Student: What kind of surface does this 68-residue minibinder cover on its target, an IFT80/172/WDR35 TPR domain-containing protein from Leptocylindrus danicus?

The target is: MLYKKCDPEQAISILLQAKPPLIYRAIKVNIRLHRWEKALELAVKSAKSAKESFICVVLWYRQKFLDAQMKTIAEDDSRNFRTYFEKFPSIDEQHVRLLRENARVQENR

The starting binder is: MSEEEEAYRAFGAHILQRPPPESDREAEERAFAFLRRRSTSGGSRRYYRRLARRVARRARELLRFLAA

In silico complex, binder last:
Amino acid sequence: MLYKKCDPEQAISILLQAKPPLIYRAIKVNIRLHRWEKALELAVKSAKSAKESFICVVLWYRQKFLDAQMKTIAEDDSRNFRTYFEKFPSIDEQHVRLLRENARVQENR
Amino acid sequence: MSEEEEAYRAFGAHILQRPPPESDREAEERAFAFLRRRSTSGGSRRYYRRLARRVARRARELLRFLAA
Repeated sequence: MLYKKCDPEQAISILLQAKPPLIYRAIKVNIRLHRWEKALELAVKSAKSAKESFICVVLWYRQKFLDAQMKTIAEDDSRNFRTYFEKFPSIDEQHVRLLRENARVQENR
Repeated sequence: MSEEEEAYRAFGAHILQRPPPESDREAEERAFAFLRRRSTSGGSRRYYRRLARRVARRARELLRFLAA
């Protein structure tokens, strides 16, 4: 995968300037770059309009990443992520798939 | 922020809401039309053609980045 001459921050800014804003795609860019705190920040800002909740998606991808690195949540857990894990104690892969599919359809993907 | 950068950001947001262009020429044509409509200052046709070429290239790079 080649990222010639595309600045991720600029890409995120363009996605958020779209009408309507392409929020899921902006979150996914941060997830792809392992920028977990920035991904969570965007998901939280969108939570009012997304009860189906991109927060779950971010938590699920972060957990998969941590599992792949053989790290425990306690070692890499931040205060913000711990708070949201308490709200979503059991993240279901099928639920995450549904959230992803709905976002893709809504944002023309 | 430079005029090219502003134009790229505006066109990028615009093109993301439409089917992707099938060729570099289509992207340039769309960018040229978009920038001409957007302009309130008297730039030459040659100037906007050159700007559109640069903006369209960056927009196609953006689309490839997002598809990856």

Tutor: A mostly helical patch, where the target's nonpolar C6, P8, A11, I14, L15, L22 and V29 lie alongside polar Q10, S13, K19 and R32. The binder meets it with helices 1 and 3. All structures and binding changes here come from computer prediction, with nothing measured.

Student: The first round makes the binder swaps A13T and Q17D in helix 1 and L66E in helix 3. A13 grazes target I14, Q17 and A18, binder Q17 hydrogen-bonds to target K19's backbone, and L66 rests on target L15. Is this variant going to bind worse?

Tutor: Yes, far worse by prediction, with no reliable placement on the target. A charge beside nonpolar L15 may be costly, though the swaps aren't tested separately.

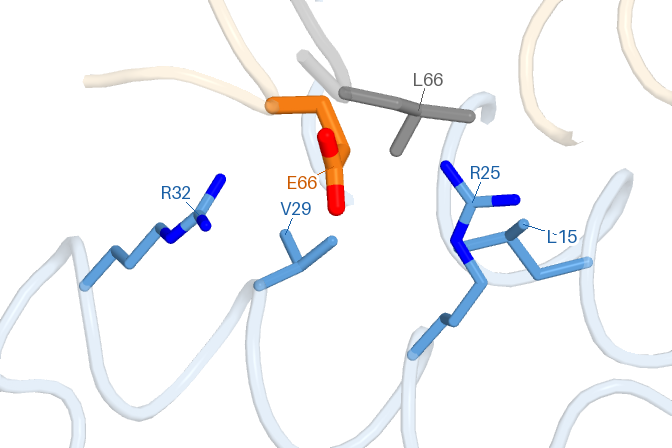
Binder swap L66E is shown with the old side chain gray, the new one orange, and target L15, R25, V29 and R32 blue. Dashes in these pictures mark polar contacts in a single prediction; some don't hold up in repeat predictions, and the text doesn't count them.

Student: Binder F8 and Y9 come next, through Y8F and R9Y in helix 1. The original Y8 lies against target Q10 and I14, and R9 hydrogen-bonds to target S13. Is binding lost?

Tutor: No, predicted binding is gained, and this becomes the current lead, the base for further swaps. Both rings touch target I14, and Y9 also meets Q10. Covering I14 may be worth more than the hydrogen bond, but neither swap can take sole credit.

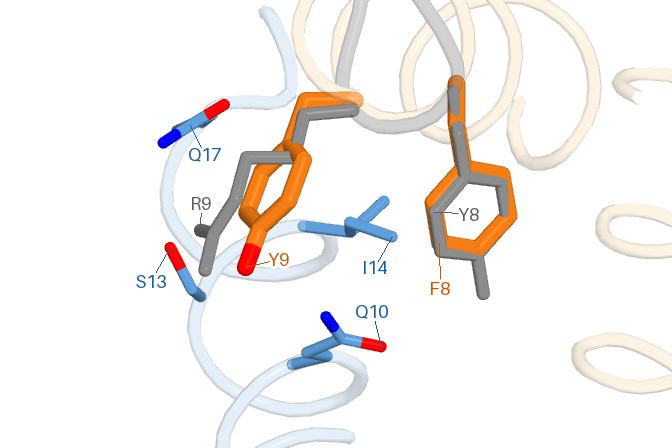
Swaps R9Y and Y8F appear with target Q10, S13, I14 and Q17.

Student: Binder L16, in helix 1, nestles against target L15 and L22. Is L16W an upgrade or a downgrade?

Tutor: A large predicted downgrade, leaving no trustworthy complex. Tryptophan is probably too bulky for that space.

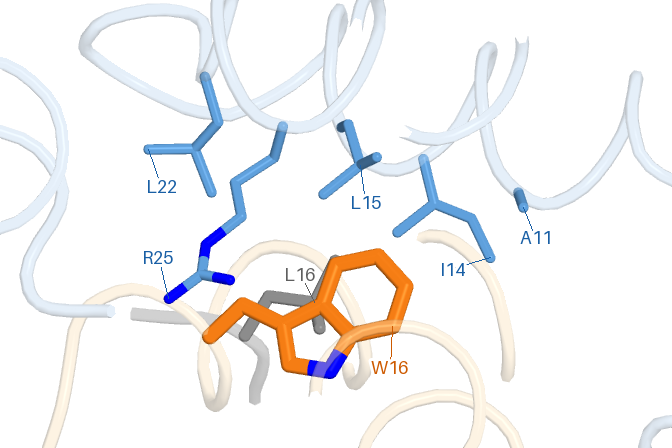
L16W appears with target I14, L15, L22 and R25.

Student: Would F8L, Y9W and A13E help or hurt? Both existing rings touch target I14, and A13 skims target I14 and A18.

Tutor: Hurt badly, in the prediction, and the binder finds no settled position. Reshaping the cover over I14 while adding a charge nearby could spoil the fit.

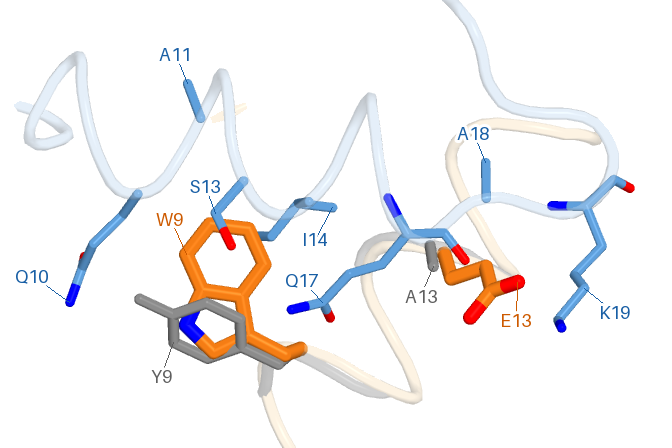
Y9W and A13E are overlaid on the earlier pose, near target Q10, I14 and A18.

Student: What about L16V, which shortens the leucine touching target L15 and L22? Will it bind worse?

Tutor: No, it's predicted to bind far better, and it becomes the current lead. V16 contacts target I14 and L22, its backbone hydrogen-bonds to target R25, and binder Q17 gains contact with target A18. Given the tryptophan result, a compact side chain may let helix 1 sit more snugly.

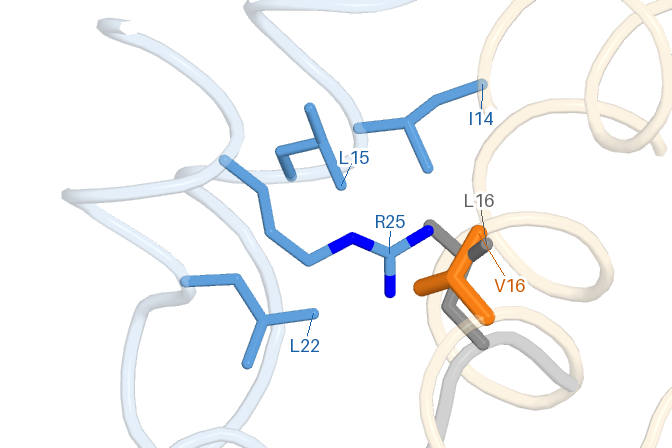
L16V appears with target I14, L15, L22 and R25.

Student: Is binding lost with Q17K, E61T and L66P? Binder Q17 touches target A18, and E61, in helix 3, brushes target K4 and C6. L66 meets target L15, with a backbone hydrogen bond to R32.

Tutor: Yes, predicted binding declines steeply, and the new contacts are uncertain. Proline may distort helix 3, and the lysine may repel target K19.

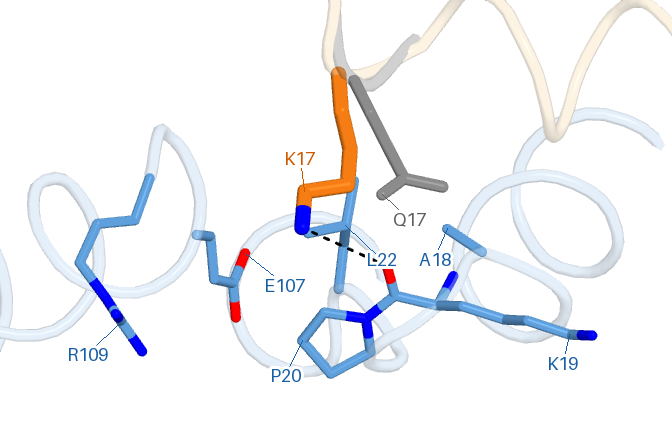
Q17K appears with target A18, K19, P20 and L22.

Student: This round combines E5R, F8H and L66E. E5, in helix 1, grazes target Q10, F8 covers target I14, and L66 meets target L15 and R32. Upgrade or downgrade?

Tutor: A severe computed downgrade, without a dependable pose. Two nonpolar contacts turn polar, a plausible cause, although L66E again has company.

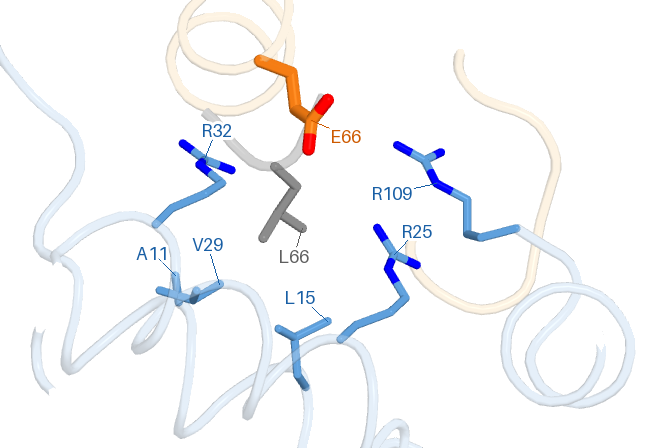
L66E is overlaid on the earlier pose, near target L15, V29 and R32.

Student: Would L66I and A67V help or hurt? L66 has those same contacts, and its neighbour A67 just reaches target R109.

Tutor: They're predicted to hurt greatly, with no clear docking. The contacts don't explain so large an effect, though two adjacent beta-branched residues, which fork close to the backbone, might unsettle the helix end.

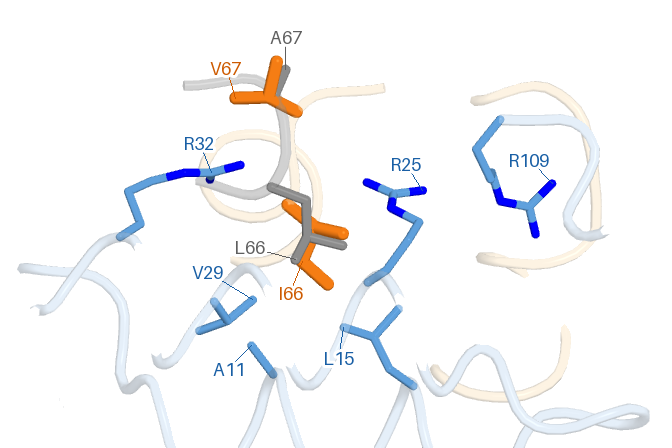
L66I and A67V appear with target L15, R32 and R109.

Student: Binder A13 now leans on target Q17, and the terminal A68 skims target R32. Is a variant with A13M and A68E going to bind worse?

Tutor: No, about equally by prediction, so neither is kept. M13 reaches target I14, Q17 and A18, E68's backbone hydrogen-bonds to target R32, and binder E61 settles against target K4. Extra contacts needn't mean a better design.

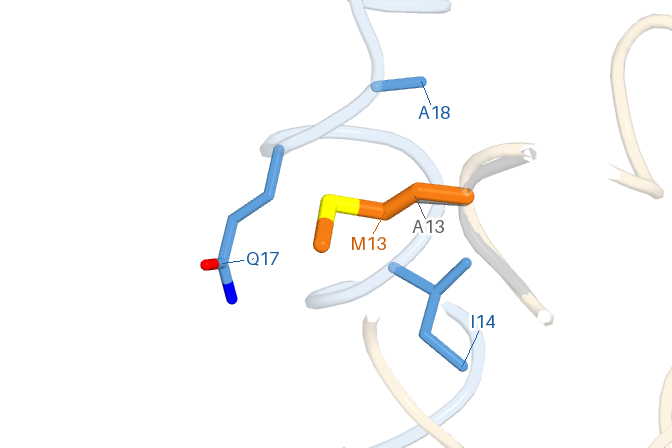
A13M appears with target I14, Q17 and A18.

Student: Is binding lost with E61K, F65T and A68Q? F65, in helix 3, sits among target C6, P8, A11 and V29, while the other two make only glancing contacts.

Tutor: Yes, modelled binding falls sharply. K61 touches target K4, and Q68 grazes target R32. T65 keeps a backbone hydrogen bond to R32 and adds a bond to target C6's backbone, but the ring's packing is gone, which is probably the main cost.

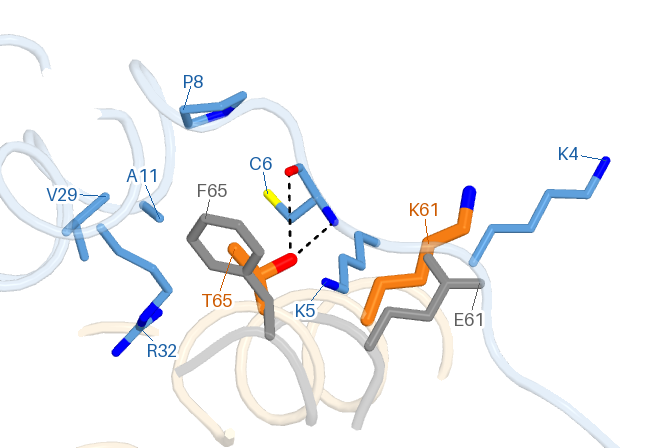
F65T and E61K appear with target K4, C6, P8, A11 and V29.

Student: Binder V16 contacts target I14, L22 and R25, and binder Q17 touches target A18. Is V16P with Q17Y an upgrade or a downgrade?

Tutor: A major predicted downgrade, with no convincing arrangement. Proline lacks the backbone hydrogen that helices use, so it may deform this stretch, and tyrosine may crowd it.

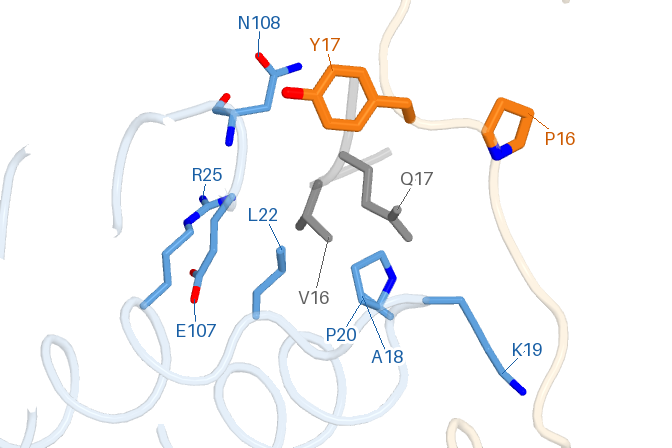
Q17Y and V16P are overlaid on the earlier pose, near target A18, K19, L22 and R25.

Student: Would P20D, E61G and L62V help or hurt? Binder P20, in a loop, has no consistent partner, E61 brushes target K4 and C6, and L62, in helix 3, presses on target C6, A11 and I14.

Tutor: Help, the prediction says, and all three enter the current lead. D20 forms a salt bridge with target R109, V62 keeps leucine's partners, and G61 grazes target C6. The charge pair is a plausible reason, but it isn't isolated.

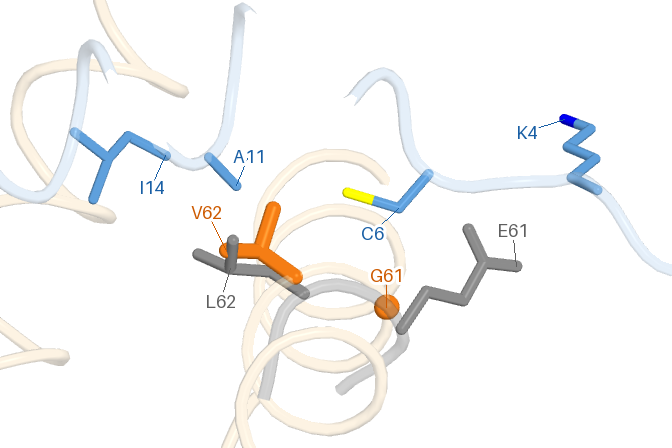
L62V and E61G appear with target K4, C6, A11 and I14.

Student: Binder Q17 now touches target A18 and K19, hydrogen-bonding to K19's backbone. Will the Q17A variant bind worse?

Tutor: No, it's expected to bind about equally, and the current lead stays. A17 only skims target L22, while binder V16 picks up target L15. The hydrogen bond seems dispensable, or the new packing offsets its loss.

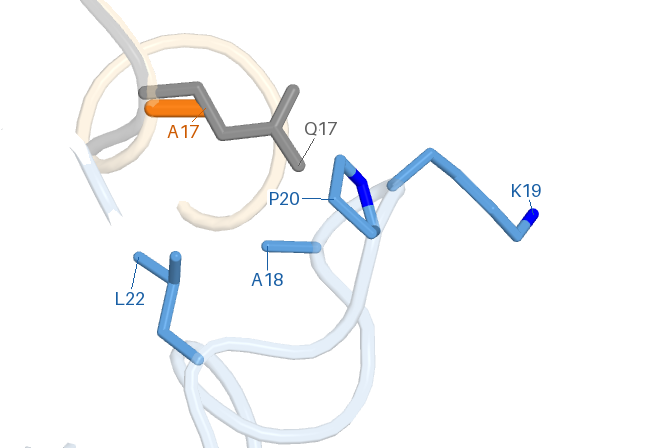
Q17A appears with target A18, K19, P20 and L22.

Student: Is binding lost with D20S and F65R? D20 pairs with target R109, and F65 spans target C6, P8, A11, V29 and R32.

Tutor: Yes, computed binding drops heavily. The salt bridge vanishes, R65 rests only on target C6, and binder V62 loses its C6 contact. Arginine probably suits this largely nonpolar spot poorly, though both swaps may contribute.

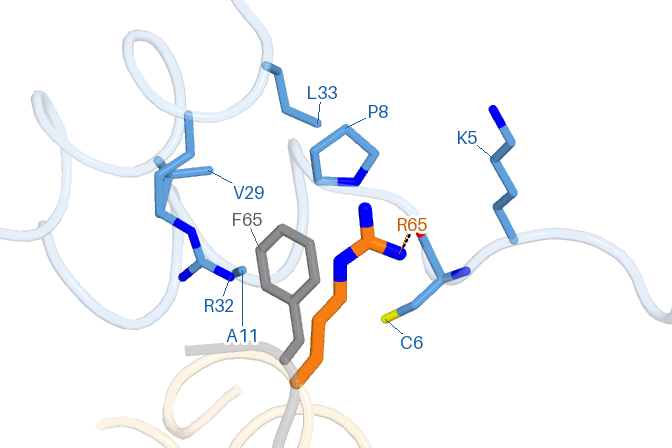
F65R appears with target C6, P8, A11, V29 and R32.

Student: Take A13L, V16K and V62F. A13 meets target Q17, V16 meets target I14 and L22, and V62 meets target C6, A11 and I14. Upgrade or downgrade?

Tutor: A steep downgrade in predicted binding, with the placement unresolved. Lysine may bury a charge, and phenylalanine may overfill a site that accepts leucine or valine.

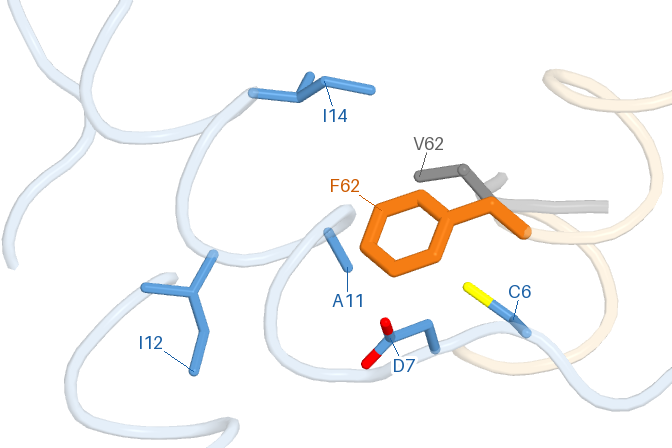
V62F is overlaid on the earlier pose, near target C6, A11 and I14.

Student: Would R58Y, V62Y and F65N, all in helix 3, help or hurt? R58 hydrogen-bonds to target Q10, and the others cover the patch around target C6 and A11.

Tutor: Hurt severely, as modelled, and no credible complex emerges. Crowding at binder position 62 and losing the ring at 65 are suspects, while R58Y's share is unknown.

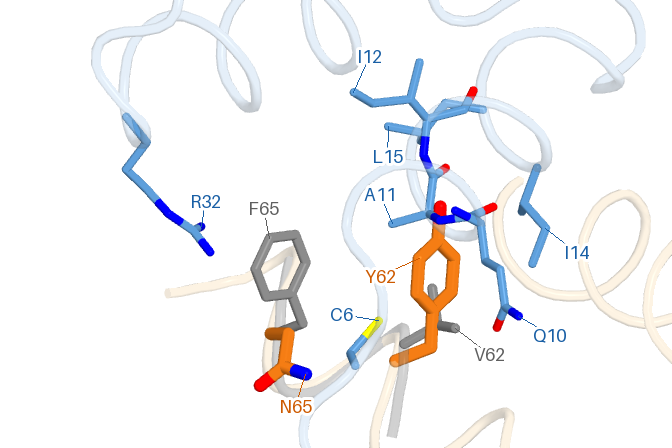
F65N and V62Y are overlaid on the earlier pose, near target C6, A11, I14 and R32.

Student: V62D alone replaces the valine against target C6, A11 and I14. Is it going to bind worse?

Tutor: Yes, far worse by prediction, with no well-defined pose. Aspartate is close to valine in size, so the likely problem is a charge taken out of water without a partner.

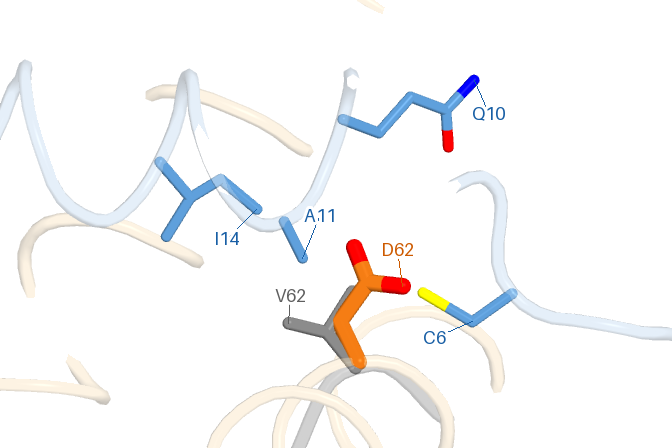
V62D is overlaid on the earlier pose, near target C6, Q10, A11 and I14.

Student: Is binding lost with F8L, Q17D and V62Y? F8 touches target Q10 and I14, binder Q17 meets target A18 and K19, and V62 covers target C6, A11 and I14.

Tutor: Yes, predicted binding plunges, and the binder can't be placed reliably. An oversized ring at position 62 would fit the earlier rounds, but the other two swaps have also appeared in poor variants.

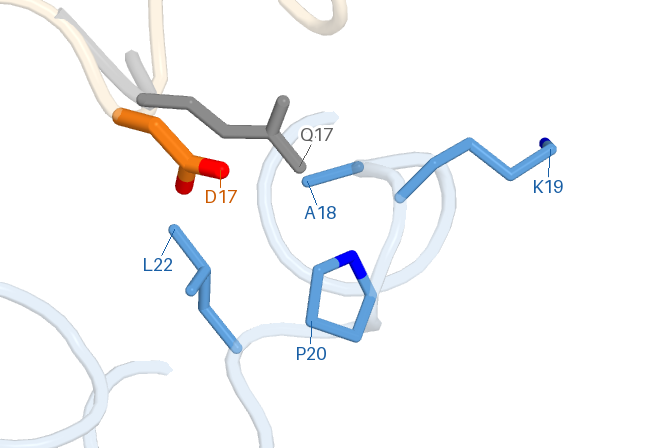
Q17D is overlaid on the earlier pose, near target A18, K19, P20 and L22.

Student: Which design comes out best overall?

Tutor: The one carrying Y8F, R9Y, L16V, P20D, E61G and L62V. It's predicted to bind far better than the start, with a confidently modelled interface.

Its sequence is: MSEEEEAFYAFGAHIVQRPDPESDREAEERAFAFLRRRSTSGGSRRYYRRLARRVARRARGVLRFLAA

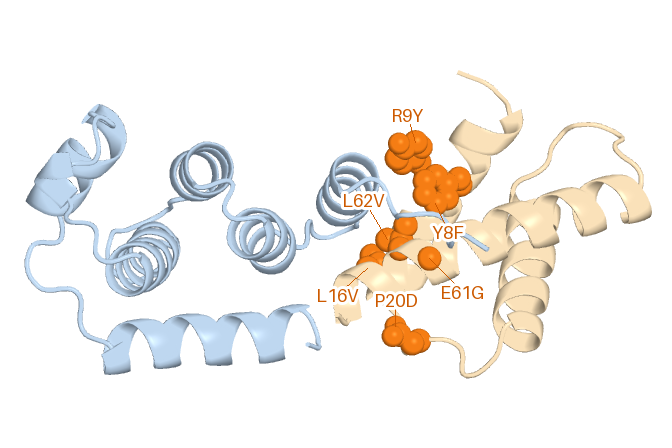
The whole final complex shows the target in pale blue and the binder in pale orange, with side chains changed from the start as orange spheres.

Student: So what does this target want from a binder?

Tutor: The predictions favor well-fitted nonpolar cover around target I14. On binder helix 1, that means F8 and Y9, supported as a pair, and a compact valine at 16, the clearest single gain. On helix 3, they favor valine or leucine at 62, phenylalanine at 65 against target C6, P8, A11 and V29, and leucine at 66 against target L15, though 65 and 66 change only alongside other positions.

Around that core, the best design pairs an acidic D20 with target R109 and hydrogen-bonds R58 to target Q10, neither tested alone. Binder position 17 accepts glutamine or alanine.

The predictions argue most directly against great bulk at 16 and a negative charge at 62. With less certainty, they discourage rings at 62, polar replacements at 65 or 66, prolines in the contact helices, and paired beta-branched residues at 66 and 67.